# Mutations in a minibinder against orotate phosphoribosyltransferase

The target was orotate phosphoribosyltransferase from Nitrospirota, possibly a single domain of it.

Target sequence: MVLTTYTMGGLVAEKNLSNRMLPLKVELANAFHETHSFKWDPATGFTLASGLKSPFYVDCRSLMAHPRSRRLVAHLAYESLREVEFDCLGGLEIGAISIATSISDFAFVAQPSRTWRTFVVRKQAKDHGLGKLIEGSFHAGDRAVVVDDVLTSGGSLLKAVAAARGAGLTVTHALVIVDRKEQDGRRKVEADGLTLVSLLTIDDLTRAQPSHQ

Starting binder sequence: MTKEELREEIKRRLKEAGLFPIAQQMALDHLMGMWDDAAAAGGVTEADLQEILRELRVVEETRREWKAL

Predicted starting complex, target first:
């Protein structure tokens, strides 16, 4: 086995990319703390948009606003998806836009023959009476990966899946940055026939906390 | 080297790498899981130990690279 020095972005040997899953997950967990994208407070908690209380605050918008952490998300997602056969990826506006774009760009730089096109699912149909919920580059029969930032109940993710399928796409995989493991989201997504890829879970973000139960 | 000696060595090096505690714990859990798997498979060999240490070096190197960006 020839030892390959890891220092060159676009020249990283394809074989060595798969060996970096643990280091990339470690760096992503660290980035959540560095960018203040994760907080844990079981005593007072946080009120989620649903109105429910949680001991965890997870905000991938802050994470994705930084070029270093955004590239890290894309790299880990690329490694997680490289053996999945698909043509395009996308998800519900606005959170999925930067995620899908970053993954598409990373994959193209890593292997230029790999052209994962992107799409966006609108929350509401609009414009000129066309009524389209999905925009971007895709064809009927394309295989799609649906992405989102945080999985809680699965509602947002499954809404995007339904829209993509309604546009003629085949969806068998979904990817989220964080699975919160709350509100039964993973079970609901998997019951829909999807393979769920999560880059991290809430357990990954809380494991070292002394008061974590 | 014993399991506990390895654990303490890994903890020390992860802390020296400058990771937040959660990232240290994530790496530690994985690397000690490799020990546990080897032990369950019939015992930890020198080759198993070297593989665990190689993975630790990759974590350390990746940390340095990301800090340099």
């Amino acid at each position: 086995m020839v030892l390959t020095t890891y220092t060159m972005g676009g020249l990283v040997a394809e074989k060595n990319l798969s060996n970096r899953m643990l280091p990339l997950k470690v760096e992503l967990a660290n980035a959540f703390h560095e960018t203040h994208s994760f907080k844990w407070d079981p005593a007072t908690g946080f009120t989620l948009a649903s109105g429910l209380k949680s001991p965890f605050y997870v905000d991938c918008r802050s994470l994705m606003a930084h070029p270093r952490s955004r590239r890290l998300v894309a790299h880990l997602a690329y490694e997680s998806l490289r053996e999945v056969e698909f043509d395009c990826l996308g998800g519900l506006e606005i959170g999925a836009i930067s995620i899908a774009t970053s993954i598409s760009d990373f994959a193209f730089v890593a292997q230029p023959s790999r052209t994962w096109r992107t799409f966006v699912v609108r929350k509401q149909a609009k414009d000129h009476g066309l009524g389209k919920l999905i925009e971007g580059s895709f064809h009927a029969g394309d295989r799609a990966v649906v992405v989102d930032d945080v999985l809680t109940s699965g509602g947002s993710l499954l809404k995007a899946v339904a829209a993509a399928r309604g546009a003629g796409l085949t969806v068998t995989h979904a990817l989220v940055i964080v699975d919160r493991k709350e509100q039964d989201g993973r079970r609901k997504v998997e019951a829909d026939g999807l393979t769920l890829v999560s880059l991290l879970t809430i357990d990954d973000l809380t494991r070292a906390q002394p008061s974590h139960q | 080297m014993t399991k506990e000696e390895l654990r303490e060595e890994i903890k020390r090096r992860l802390k020296e790498a400058g990771l937040f505690p959660i990232a240290q714990q994530m790496a530690l859990d994985h690397l000690m899981g490799m020990w546990d798997d080897a032990a369950a498979a019939g015992g930890v060999t020198e080759a198993d130990l070297q593989e665990i240490l190689r993975e630790l070096r990759v974590v350390e190197e990746t940390r340095r690279e990301w800090k340099a960006l």

All structures and outcomes were computed, with each variant judged by a predicted interface score rather than by experiment.

## Ala27Met

Ala27Met sharply decreased predicted affinity relative to the starting binder. Ala27, in binder helix 2, only grazed target Leu22 and Val26, and with methionine the binder could not be placed reliably. The site probably had too little room for a long side chain. The starting sequence remained the working design.

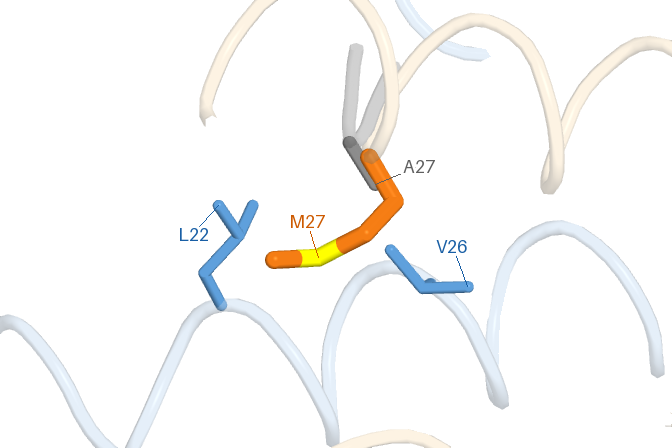
Ala27Met beside target Leu22 and Val26, with the old side chain in gray, the new one in orange and target residues in blue. Throughout, dashed lines are the polar contacts of just the one model drawn; the text counts only contacts that most of the models share.

## Leu19Val, Ile22Lys and Ala23Arg

Together, Leu19Val, Ile22Lys and Ala23Arg gave a large predicted loss and were dropped. The binder's loop residue Leu19 and helix 2 residue Ala23 had rested on target Val26 and Asn30, while Ile22 had met target His33 and Leu205 through Ala208. No dependable binding mode remained. Burying two long, charged side chains may have been costly, although no mutation was isolated.

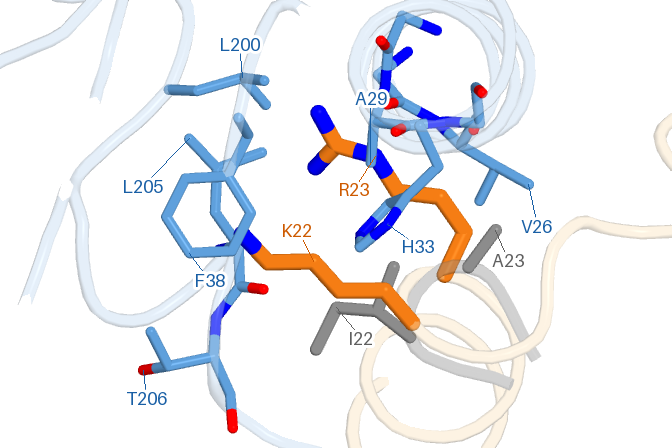
Ile22Lys and Ala23Arg, overlaid on the earlier pose, near target Val26, Asn30, His33 and Leu205.

## Leu19Arg

Leu19Arg was computed to be strongly unfavorable and was not kept. Leucine had lain against target Val26 and Asn30, whereas arginine left the structure of the complex uncertain. A charged group was presumably a poor substitute for nonpolar contact with the valine.

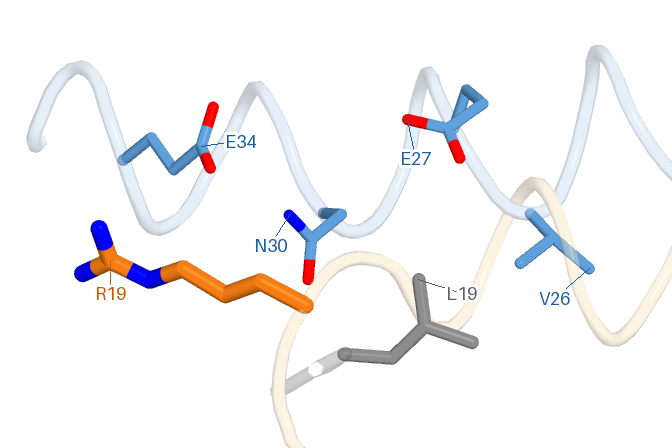
Leu19Arg, superimposed on the earlier pose, with target Val26, Glu27, Asn30 and Glu34.

## Leu19Lys, Gln25Phe and Leu31Gly

The variant carrying Leu19Lys, Gln25Phe and Leu31Gly was far inferior by the score and was discarded. In helix 2, Gln25 had contacted target Arg207 and Ala208, while Leu31 had no consistent target partner. The variant lacked a reliable placement. Charge at position 19 may again have contributed, as may glycine's tendency to destabilize helices.

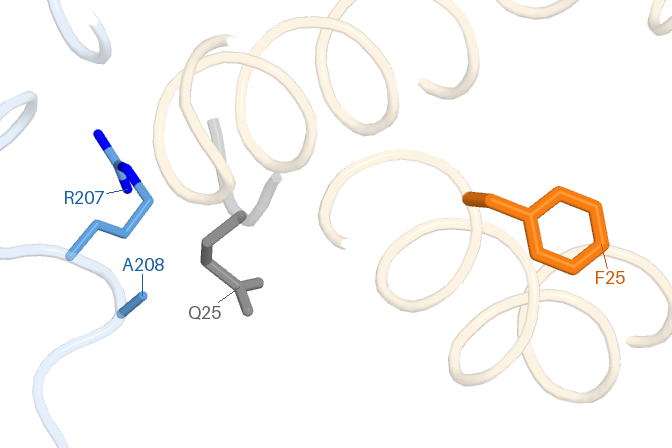
Gln25Phe, mapped onto the earlier pose, beside target Arg207 and Ala208.

## Trp66Ile

Predicted affinity increased greatly with Trp66Ile, which entered the working design. In helix 3, tryptophan had leaned on target Glu27, Arg71 and Leu72. Isoleucine retained Glu27 and Leu72, exchanged Arg71 for Arg68, and formed a backbone hydrogen bond to Arg68. The smaller side chain may have let the end of the helix settle more comfortably.

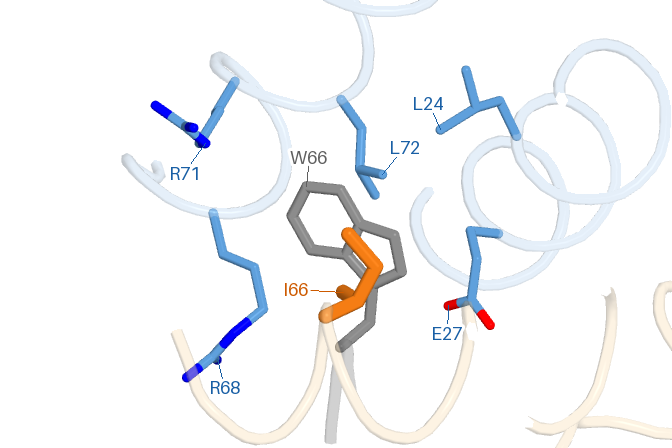
Trp66Ile among target Leu24, Glu27, Arg68, Arg71 and Leu72.

## Gln25Met

Gln25Met left predicted affinity essentially unchanged and was not adopted. Methionine touched target Ala208 but gave up Arg207, and binder Val59 gained contact with target Leu22. The glutamine amide therefore seemed dispensable.

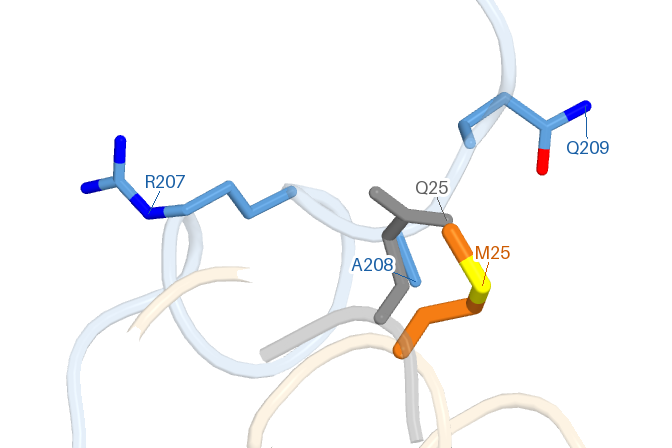
Gln25Met next to target Arg207, Ala208 and Gln209.

## Leu19Val, Arg63Ile and Glu65Phe

A large predicted loss followed Leu19Val, Arg63Ile and Glu65Phe, so the working design stood. In helix 3, Arg63 had formed salt bridges with target Glu27 and Glu34, and Glu65 with target Arg20. Nonpolar replacements could not supply these pairings, and valine shortened the side chain facing target Val26 and Asn30. Any of these changes could explain why no trustworthy complex emerged.

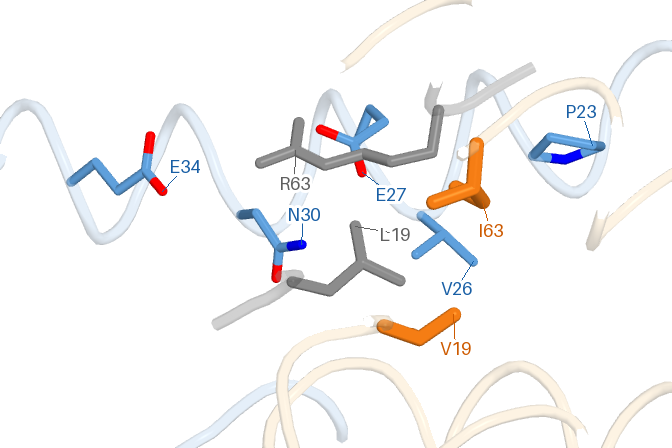
Arg63Ile and Leu19Val with target Val26, Glu27, Asn30 and Glu34.

## Val58Ser

Val58Ser was superior by the score and was carried forward. Valine, in helix 3, had sat against target Pro23, while serine only brushed Pro23 and Asn19. Meanwhile, binder Glu55 and Val59 gained contact with target Leu22, suggesting that a smaller residue helped its neighbors approach the target.

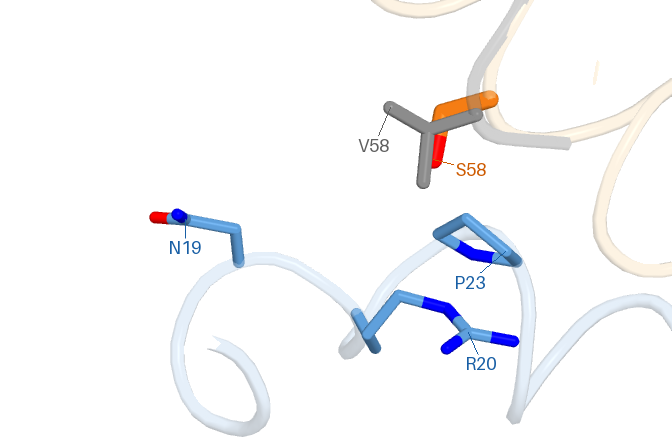
Val58Ser near target Asn19, Arg20 and Pro23.

## Phe20Ser, Met26Val and Ser58Val

Combining Phe20Ser, Met26Val and Ser58Val produced a predicted gain, and all three were retained. In the loop, Ser20 preserved the backbone hydrogen bond to target Asn30 and added one from its side chain, keeping contact with His33 but not Glu34. Valine at position 26 in helix 2 met the same target residues as methionine: Lys25, Val26, Ala29 and Asp204. Val58 returned to target Pro23.

Elsewhere, binder Ile22 and Ala23 both reached target Ala29, while Ile22, Glu55 and Ile66 lost target Ala208, Leu22 and Leu72, respectively. Smaller residues at positions 20 and 26 may have reseated helix 2, but individual contributions were unresolved, and the gain did not show that restoring Val58 helped.

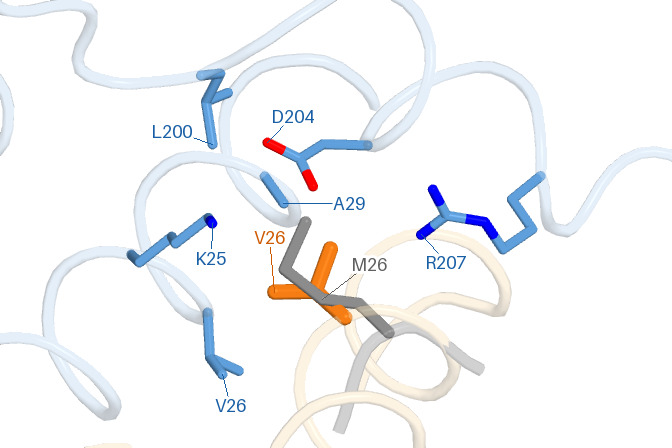
Met26Val facing target Lys25, Val26, Ala29 and Asp204.

## Glu55Gly, Arg63Tyr and Ile66Gln

With Glu55Gly, Arg63Tyr and Ile66Gln, predicted affinity decreased steeply, and none was kept. In helix 3, Glu55 had lightly touched target Ser18, Asn19 and Leu22, Arg63 had paired with target Glu27 and Glu34, and Ile66 had rested on Glu27. The variant's position on the target was uncertain. Lost salt bridges and a helix loosened by glycine were both plausible causes.

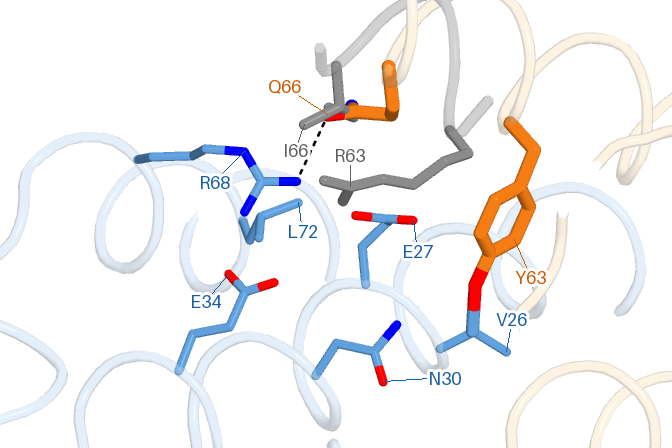
Arg63Tyr and Ile66Gln with target Glu27, Glu34, Arg68 and Leu72.

## Glu55Val and Val58Ser

Glu55Val with Val58Ser was computed to be favorable, and the pair joined the working design. Val55 packed against target Asn19 and Leu22, which glutamate had scarcely reached, while Ser58 eased off target Pro23. Binder His30 gained contact with target Ser18 and a hydrogen bond to Asn19, which binder Met34 now touched too. Nonpolar valine plausibly suited Leu22, but serine had helped alone earlier, so valine's share remained unknown.

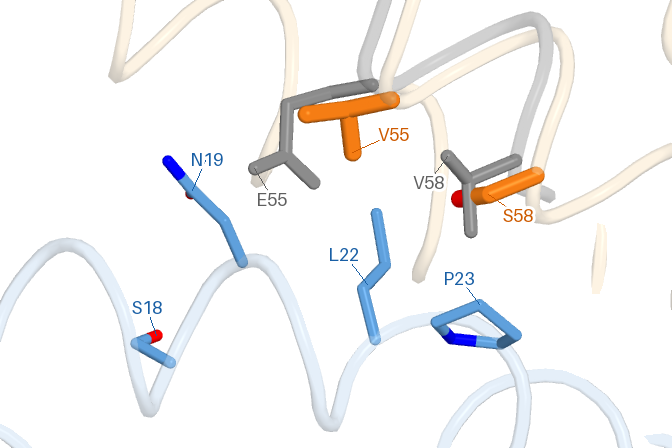
Glu55Val and Val58Ser opposite target Ser18, Asn19, Leu22 and Pro23.

## Ser20Asn, Pro21Gln and Arg63Asn

By the score, the combination of Ser20Asn, Pro21Gln and Arg63Asn was markedly inferior, and it was set aside. Asn20 kept the hydrogen bonds to target Asn30 and added one to its backbone. Gln21, in helix 2, rested on target Ala208, which proline had only skimmed. However, Asn63 touched target Glu27 without the salt bridges to Glu27 and Glu34, and binder Leu19, Ile22 and Ala23 lost target Asn30, Phe38 and Ala29, respectively. These losses apparently outweighed the added contacts.

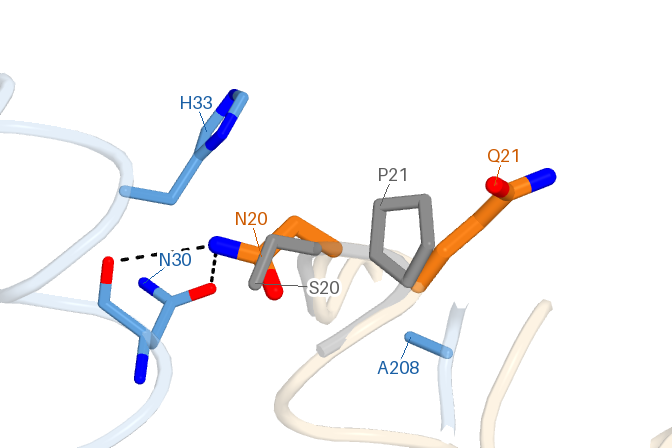
Ser20Asn and Pro21Gln beside target Asn30, His33 and Ala208.

## Ser20Tyr

Ser20Tyr was computed to be about neutral, so serine stayed. Tyrosine kept the backbone hydrogen bond to target Asn30 and traded the side-chain bond for broader packing over Asn30, His33 and Glu34. Binder Ile22 lost contact with target Ala29. The gains and losses may have cancelled.

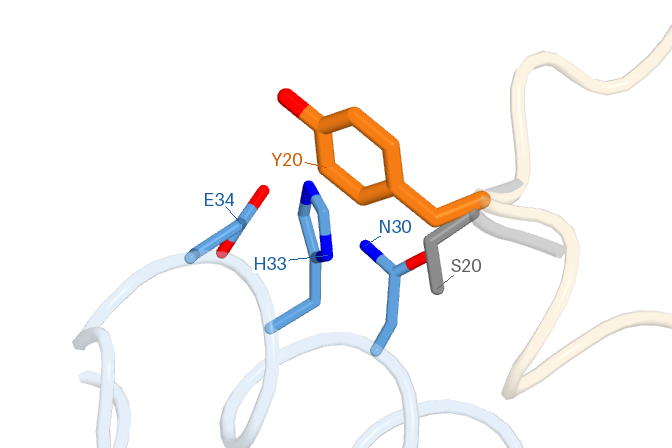
Ser20Tyr with target Asn30, His33 and Glu34.

## Ala27Met in the updated working design

Introduced into the updated sequence, Ala27Met caused a large predicted loss and was rejected. Alanine still made only glancing contact with target Leu22 and Val26, and methionine again prevented a reliable placement. The repetition supported a size limit that the intervening mutations had not relieved.

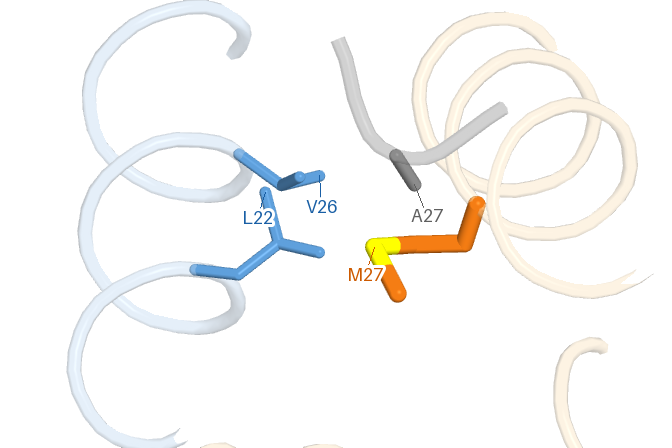
Ala27Met near target Leu22 and Val26.

## Ile66Asn

Predicted affinity held roughly steady with Ile66Asn, and isoleucine was retained. Asparagine maintained contact with target Glu27, hydrogen-bonded to it, and made a backbone hydrogen bond to target Arg68. Binder Val26 lost contact with target Val26. Tolerance of a polar residue suggested that the Trp66Ile gain owed more to reduced bulk than to isoleucine's hydrophobicity.

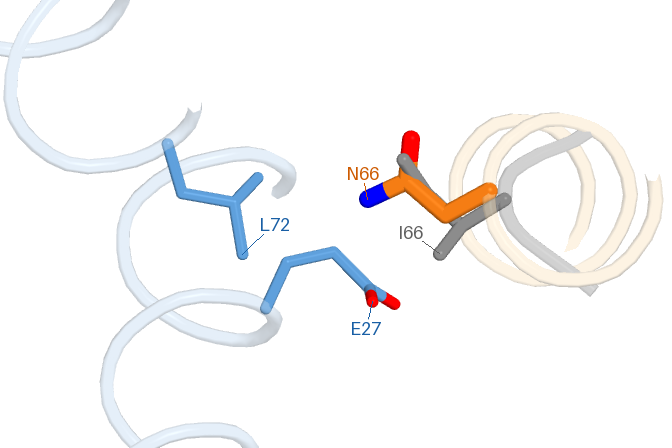
Ile66Asn beside target Glu27 and Leu72.

## Leu69Phe

Leu69Phe was comparable to the working design by the score and was not carried forward. Leucine, at the binder's C-terminus, had hardly reached target Arg68, whereas Phe69 hydrogen-bonded to it through its backbone. A bond at a potentially mobile chain end may have been worth little.

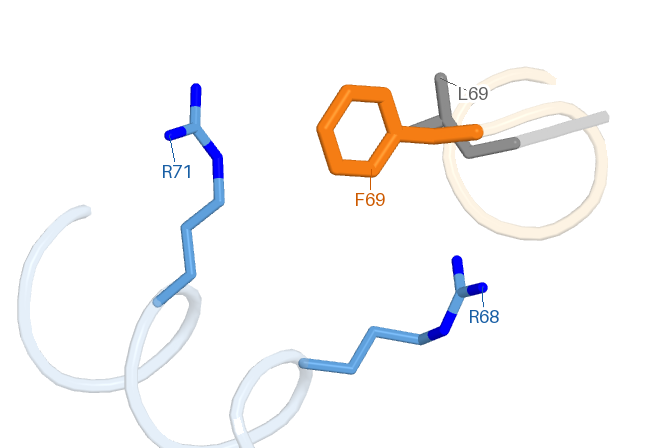
Leu69Phe with target Arg68 and Arg71.

## Final design and interface preferences

The best design of the series carried Phe20Ser, Met26Val, Glu55Val, Val58Ser and Trp66Ile. It was far superior to the start by the score, and its interface was predicted with confidence.

Final binder sequence: MTKEELREEIKRRLKEAGLSPIAQQVALDHLMGMWDDAAAAGGVTEADLQEILRVLRSVEETRREIKAL

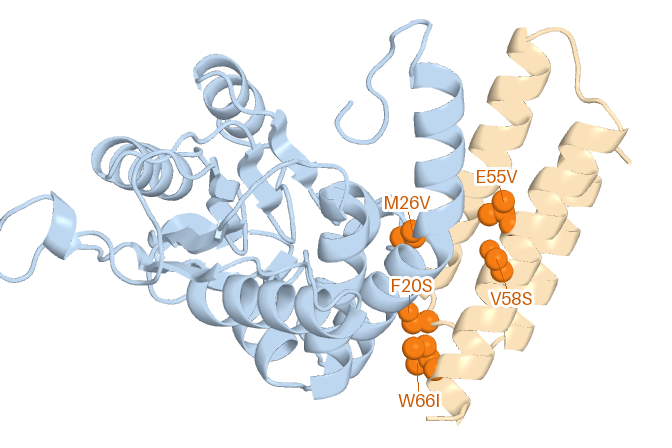
The final complex, with the target in pale blue, the binder in pale orange and side chains differing from the start as orange spheres.

The predictions favored mostly compact, nonpolar side chains along the target helix bearing Leu22, Pro23, Val26, Ala29 and Asn30. Binder Leu19, Ile22, Ala23, Val26, Leu31, Val55 and Val59 supplied this surface, with Ile22 also reaching target Phe38 and Leu205. Around it, binder Ser20 and His30 hydrogen-bonded to target Asn30 and Asn19, respectively. Charges were complementary: binder Arg63 paired with target Glu27 and Glu34, Asp29 with target Arg207, and Asp37 with target Lys15. His30 and the two aspartates were never varied, so their roles rested on modelled contacts alone.

Single mutations favored alanine over methionine at binder position 27, serine over valine at 58, and a medium-sized residue, isoleucine or asparagine, at 66. Positions 20, 25 and 69 tolerated tyrosine, methionine and phenylalanine, respectively, without predicted benefit. The predictions argued most directly against bulk at 27 and 66 and positive charge at 19. They also disfavored long, charged residues at 22 and 23 and every replacement tried for Arg63, although those changes appeared only alongside other mutations.